Student: The target is the YopX protein domain-containing protein from Campylobacter jejuni.

Target sequence: MKLQDFDFRIWNNETERYETNKPLISLLMIDVLTRVAHLNGNKFEIELWTGYFDKNGNKIYENDIIKNESLEEIYYITRDNTYKMFKIIIYDKDCNENLYRKKNPADINLLKMLVSDKNMSVIGNIHENPELLKC

Starting minibinder sequence: NIEFRMWKIVYKKLVDRITRLINSGKFSPKERKQLEKYAKLFKDLLDDDDDDGFDPDEADKQVQAAIKFIAKIL

A model of the two together, with the target as the first chain:
Amino acid sequence: MKLQDFDFRIWNNETERYETNKPLISLLMIDVLTRVAHLNGNKFEIELWTGYFDKNGNKIYENDIIKNESLEEIYYITRDNTYKMFKIIIYDKDCNENLYRKKNPADINLLKMLVSDKNMSVIGNIHENPELLKC
Amino acid sequence: NIEFRMWKIVYKKLVDRITRLINSGKFSPKERKQLEKYAKLFKDLLDDDDDDGFDPDEADKQVQAAIKFIAKIL
């Protein structure tokens, strides 16, 4: 977790919406940070900010779906369960999944490279737009 | 005022968790002093029962500052 770039958003699996209630978000942030978060993960999913922005200035979060306009590719941003590092699953024009096995620190460098080209835009996320990954 | 009461719950949790961090002994004297300042701030906000002047944007700002500081030192 980056100390100076800490941010996240919260998906509520029961209401099927992102949380916008600031006191509730703060309670959950405090629980996550102090490691007292007691398995509200069944109801709440914490999606970390990658520290990067798309070409339109939108924050890129875990579970975002991103389009590379120049290559006509779709990227799904997720995290490695073991090392908690960001990982990118690439869906090309044929909707074939290209799963890259991520090595430390390659996942971070790949994301940095992809966003530096100013061709990336967030087009949705897996919760609100799962159809974007079904070609 | 439901939002005032919800922020009071946030303040109570912050006081509890900051106190645990202070008591852990894991932080430098400078970090502990800042944690103590936050604990005092939220204790004072907890003790203030008057919701007439309550500003939820200021509450959010104060809580976010504490959360970001805690994230920085952890």

Tutor: Every structure and binding effect we discuss is inferred by computation rather than observed.

Student: How does substituting the binder's glutamine 64 to methionine affect binding, compared with the starting design?

Tutor: It is predicted to bind more tightly. Gln64, in helix 3, hydrogen bonds to the target's Ser26, whereas methionine rests against the target's Phe8. A flexible, nonpolar chain beside an aromatic ring seems worth more than that bond. This candidate becomes the current lead.

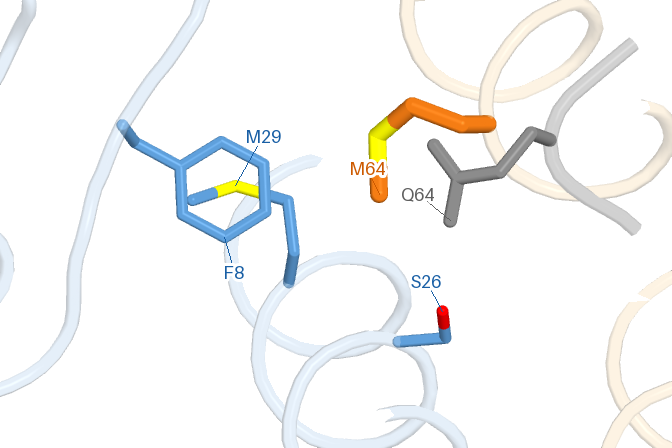
Glutamine 64 to methionine, with the old side chain gray, the new one orange, and target residues Phe8, Ser26 and Met29 blue. Only one of the repeated predictions is pictured each time, with dashes for its possible hydrogen bonds; a bond that most other predictions lack is treated as absent in the text.

Student: Would lysine 68 to tryptophan, also in helix 3, improve on the current lead?

Tutor: Yes, the prediction is an improvement. Lysine touches the target's Phe6. Tryptophan keeps that contact, reaches Lys2 and Leu3, and hydrogen bonds to the backbone of Met1. The binder's Met64 also gains Phe6, and its Ile67 gains Phe6 and Phe8, although its Asp60 fits less closely against the target's Lys22. The broad ring probably helps by covering the target's N-terminal loop. We carry it forward.

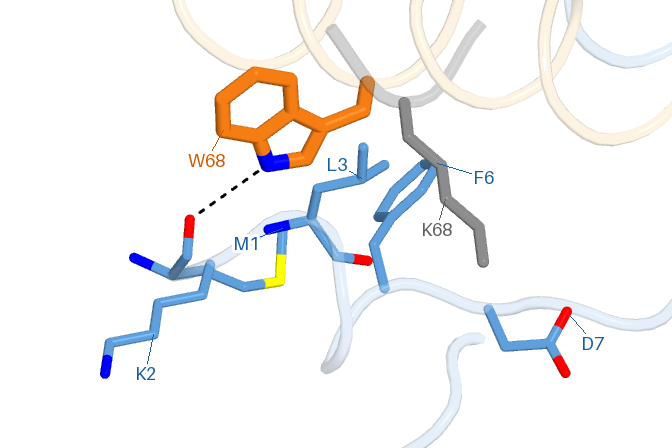
Lysine 68 to tryptophan, shown with target residues Met1, Lys2, Leu3, Phe6 and Asp7.

Student: Does alanine 71 to phenylalanine reduce the binder's hold on the target?

Tutor: No, the modelled hold becomes firmer. From helix 3, alanine reaches only the target's Leu33, while phenylalanine also meets Met1, Phe6 and Leu48. It appears to fill a hydrophobic space that a methyl group leaves largely empty. The current lead now carries Met64, Trp68 and Phe71.

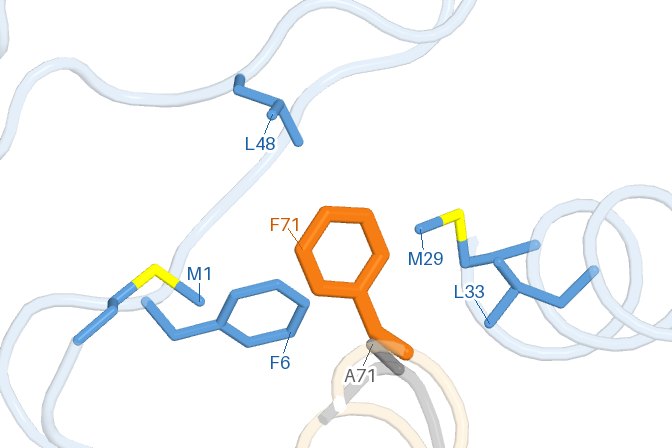
Alanine 71 to phenylalanine, shown with target residues Met1, Phe6, Met29, Leu33 and Leu48.

Student: With alanine 65 to glutamine, is the binder a weaker or stronger partner?

Tutor: Apparently neither, by the prediction. This helix 3 alanine only grazes the target's Leu3, and glutamine settles against it. The added contact may be too peripheral to matter, so Ala65 stays.

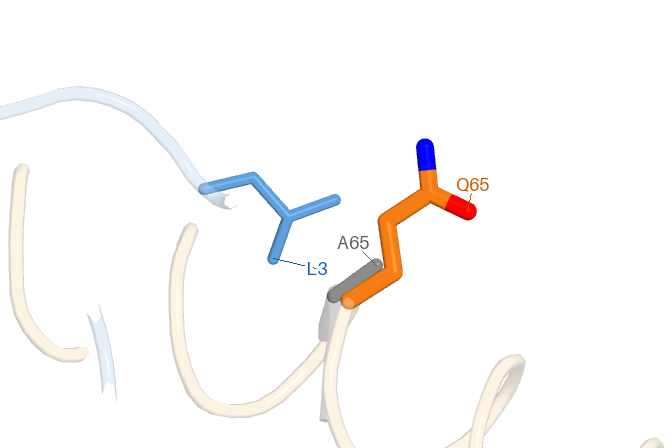
Alanine 65 to glutamine, shown with the target's Leu3.

Student: How does methionine 64 to glutamine compare with the current lead?

Tutor: It is expected to bind more weakly. Methionine lies against the target's Phe6 and Phe8, while the restored glutamine merely brushes those rings, Leu3 and Asp7. This suggests that nonpolar contact here still matters with the binder's Trp68 and Phe71 in place. We keep Met64.

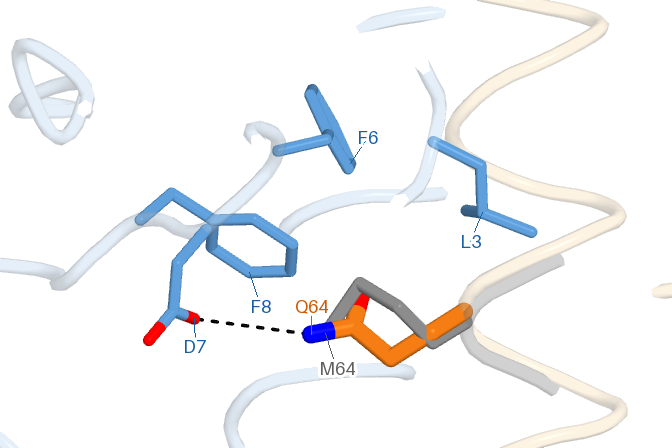
Methionine 64 to glutamine, shown with target residues Leu3, Phe6, Asp7 and Phe8.

Student: Would lysine 72 to threonine give us a better binder?

Tutor: No, it is computed to be a lateral change. Lysine, late in helix 3, hardly reaches the target's Met1, and threonine makes no lasting contact with the target. There seems little to lose here, and the current lead stands.

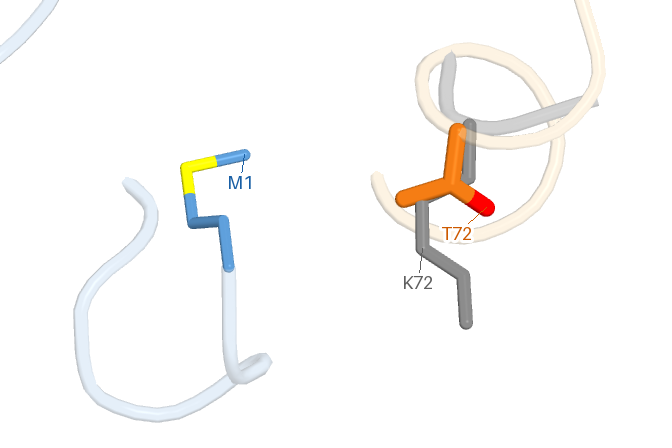
Lysine 72 to threonine, shown with the target's Met1.

Student: Does arginine 17 to threonine, in helix 1, loosen the hold?

Tutor: No, the predicted hold is about the same. Arginine lies against the target's Ile30 and Thr34, forms a salt bridge with Asp31 and hydrogen bonds to Thr34. Threonine still touches Ile30 and Thr34 but makes neither polar bond, and the binder's Ile70 slips off the target's Leu33. Those bonds look dispensable, perhaps because water competes for them. With nothing gained, Arg17 stays.

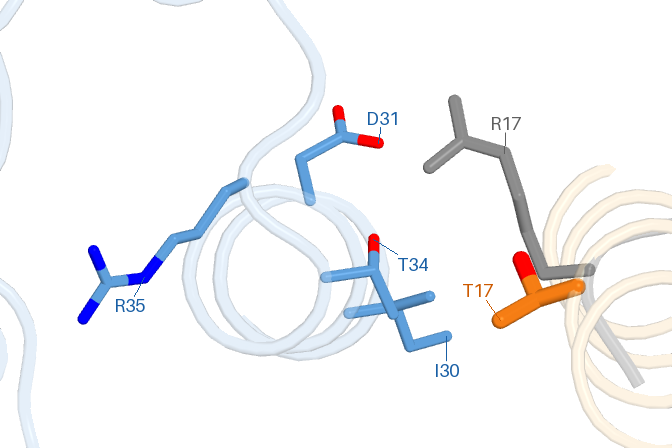
Arginine 17 to threonine, shown with target residues Ile30, Asp31, Thr34 and Arg35.

Student: Does methionine 6 to glutamine make a weaker or stronger partner?

Tutor: Neither, it appears from the modelling. This helix 1 methionine touches the target's Asn21 and Pro23, and glutamine retains only Pro23. The Asn21 contact seems to add little. The current lead is unchanged.

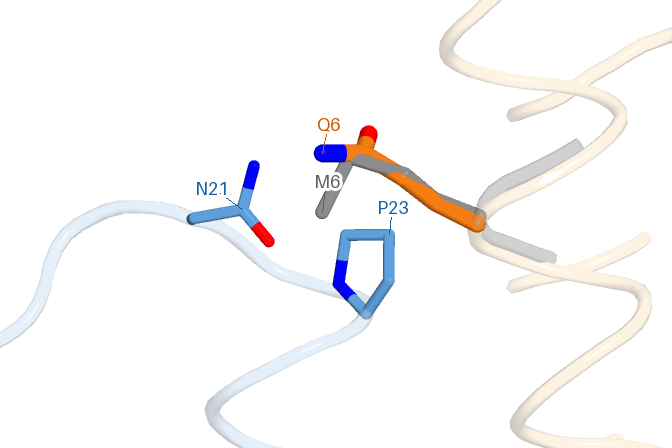
Methionine 6 to glutamine, shown with target residues Asn21 and Pro23.

Student: How does the arginine 17 to glutamine candidate bind?

Tutor: It is predicted to bind much as the current lead does. Like threonine, glutamine stays against the target's Ile30 and Thr34 while giving up the Asp31 salt bridge and the Thr34 hydrogen bond. An uncharged polar side chain again seems sufficient, but we keep arginine.

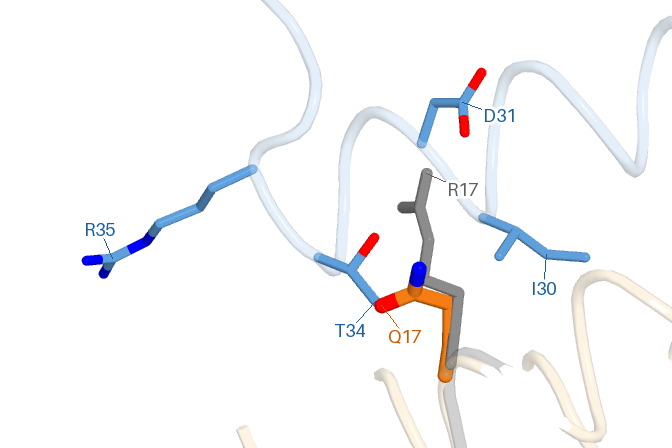
Arginine 17 to glutamine, shown with target residues Ile30, Asp31, Thr34 and Arg35.

Student: Would aspartate 60 to arginine be an improvement?

Tutor: No, the prediction is a sideways move. Aspartate, in helix 3, forms a salt bridge with the target's Lys22. Arginine pairs with the target's Asp7 instead, but also lies against Lys22, bringing positive charges together. The gains and costs may cancel. Asp60 stays.

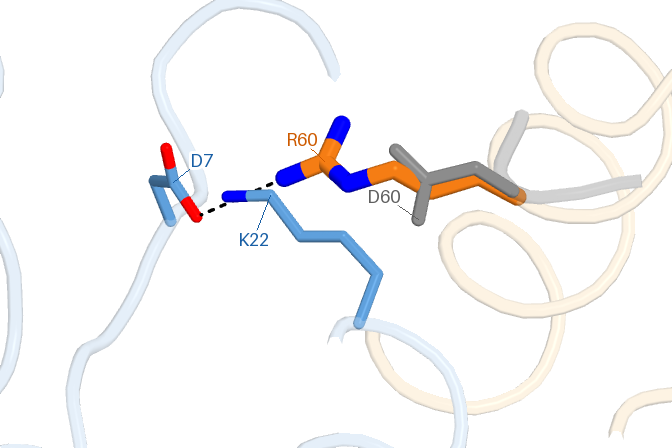
Aspartate 60 to arginine, shown with target residues Asp7 and Lys22.

Student: Does leucine 14 to methionine weaken the grip?

Tutor: No, the computed grip is essentially unaffected. Either side chain reaches from helix 1 to the target's Ile30, although with methionine the binder's Ile67 loses touch with that residue. One medium-sized nonpolar chain apparently serves as well as the other, and we retain leucine.

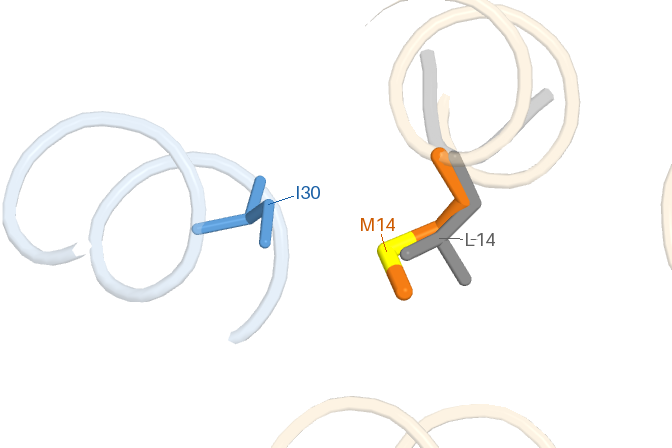
Leucine 14 to methionine, shown with the target's Ile30.

Student: Is the isoleucine 67 to glutamate candidate a weaker or stronger partner?

Tutor: Weaker, according to the prediction. Isoleucine, in helix 3, nestles among the target's Phe6, Phe8, Ser26, Met29 and Ile30. Glutamate keeps Ser26 and Met29 and picks up Leu33, but loses both rings and Ile30. The binder's Leu74 also leaves Leu33. A charge is probably costly in such greasy surroundings, where it must shed water without finding a countercharge. Ile67 stays.

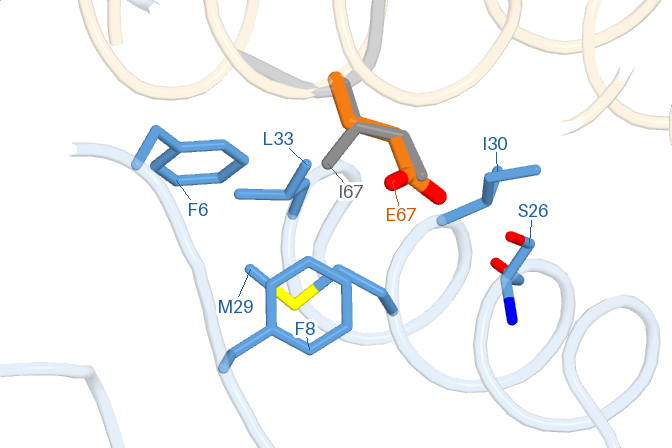
Isoleucine 67 to glutamate, shown with target residues Phe6, Phe8, Ser26, Met29, Ile30 and Leu33.

Student: How does leucine 74 to glutamine compare with the current lead?

Tutor: Its expected binding is about equal. Leucine, in the loop that ends the binder, leans on the target's Leu33. Glutamine hydrogen bonds to that residue's backbone instead, which looks like an even trade. We keep leucine.

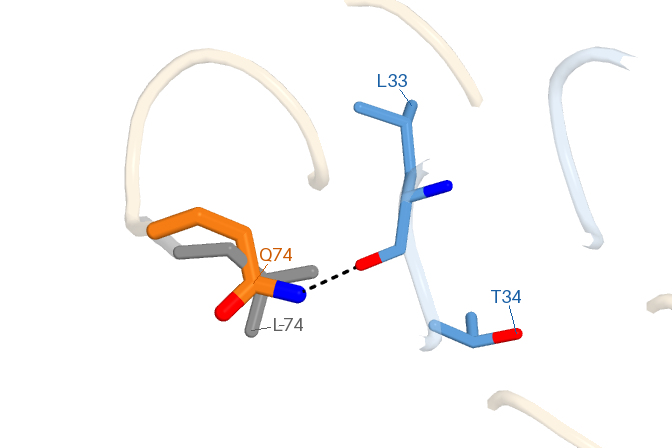
Leucine 74 to glutamine, shown with target residues Leu33 and Thr34.

Student: Would leucine 74 to phenylalanine improve the binder?

Tutor: No, it is modelled as a lateral change. The ring meets the target's Leu33, as leucine does, and finds no new partner. This end position seems tolerant of different chemistry, and the current lead stands.

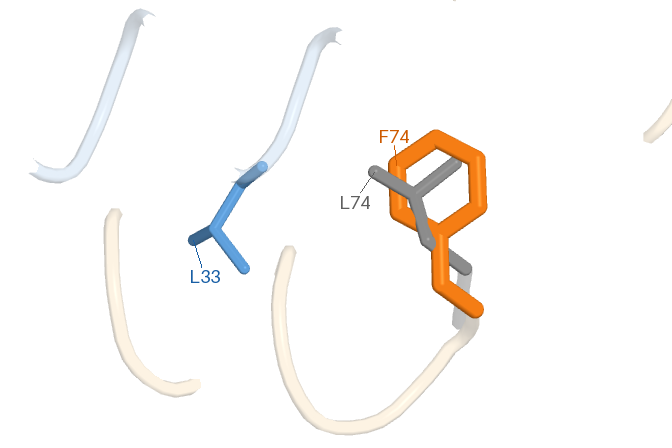
Leucine 74 to phenylalanine, shown with the target's Leu33.

Student: Does arginine 17 to leucine reduce the hold?

Tutor: Yes, the predicted hold is greatly reduced. Leucine keeps the target's Ile30 and Thr34 and loses arginine's polar bonds, but so do threonine and glutamine, so the local contacts don't explain the drop. Elsewhere, the binder's Lys13 loses the target's Ile30, and its Phe71 exchanges the target's Leu33 for Met29. Perhaps a wholly nonpolar side chain near the target's Asp31 and Thr34 unsettles the wider fit. We keep Arg17.

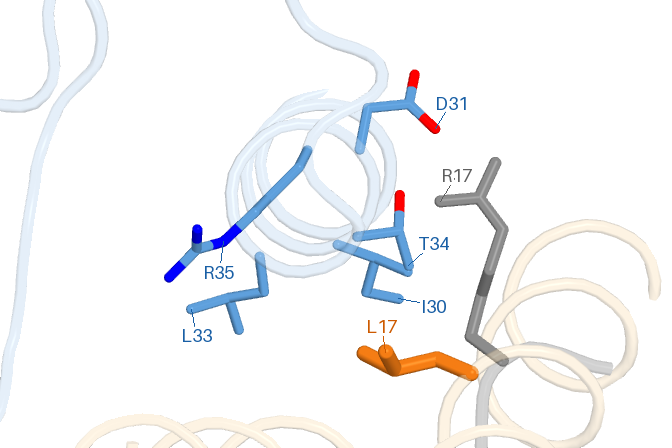
Arginine 17 to leucine, shown with target residues Ile30, Asp31, Leu33, Thr34 and Arg35.

Student: Does valine 10 to tryptophan make a weaker or stronger partner?

Tutor: Far weaker, the prediction indicates. Valine, in helix 1, sits against the target's Pro23 and Leu27. Tryptophan keeps both and adds Leu24, but the binder's Met6, Trp7 and Ile9 lose the target's Pro23, Lys22 and Leu27, respectively. New contacts form farther along, from the binder's Leu14, Leu21 and Ile70 to the target's Leu27, Thr34 and Ile30, respectively. The bulky ring likely levers the start of helix 1 away from the target. Val10 stays.

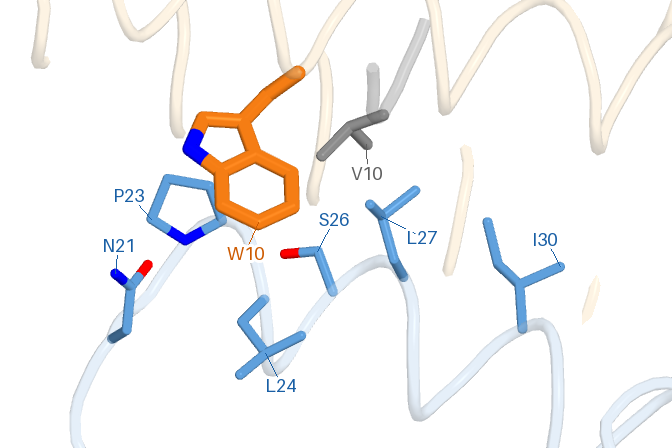
Valine 10 to tryptophan, shown with target residues Asn21, Pro23, Leu24, Ser26, Leu27 and Ile30.

Student: Which design comes out best overall?

Tutor: The one combining glutamine 64 to methionine, lysine 68 to tryptophan and alanine 71 to phenylalanine. It is predicted to bind far better than the starting design, and its interface is modelled with confidence.

Final sequence: NIEFRMWKIVYKKLVDRITRLINSGKFSPKERKQLEKYAKLFKDLLDDDDDDGFDPDEADKQVMAAIWFIFKIL

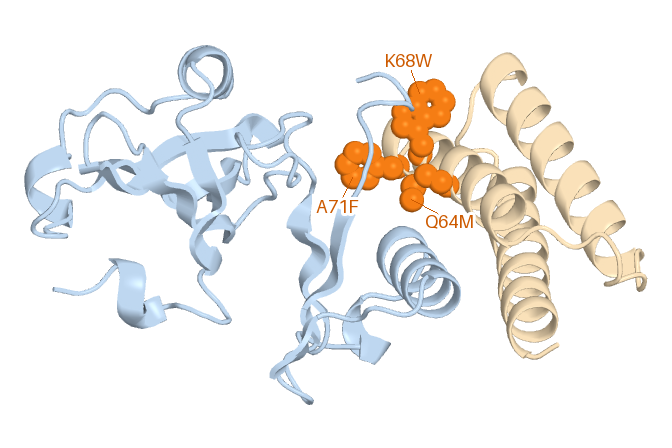
The whole final complex, with the target pale blue, the binder pale orange, and side chains that differ from the start as orange spheres.

Student: So what does this target want from a binder?

Tutor: The predictions favor covering the hydrophobic patch around the target's Met1, Leu3, Phe6, Phe8, Leu33 and Leu48 with one face of helix 3. That means a flexible nonpolar side chain at binder position 64, a branched hydrophobic one at 67, a broad aromatic that can donate a hydrogen bond at 68, and a space-filling aromatic at 71.

Helix 1 runs along the target's Pro23, Leu27 and Ile30. There the predictions favor a compact side chain at binder position 10, a medium nonpolar one at 14, and a polar one, charged or not, at 17. Binder positions 6, 60, 65, 72 and 74 tolerate the substitutions tried but gain nothing from them. The choices to avoid are glutamine at 64, a negative charge at 67 and, above all, leucine at 17 or a ring as bulky as tryptophan at 10.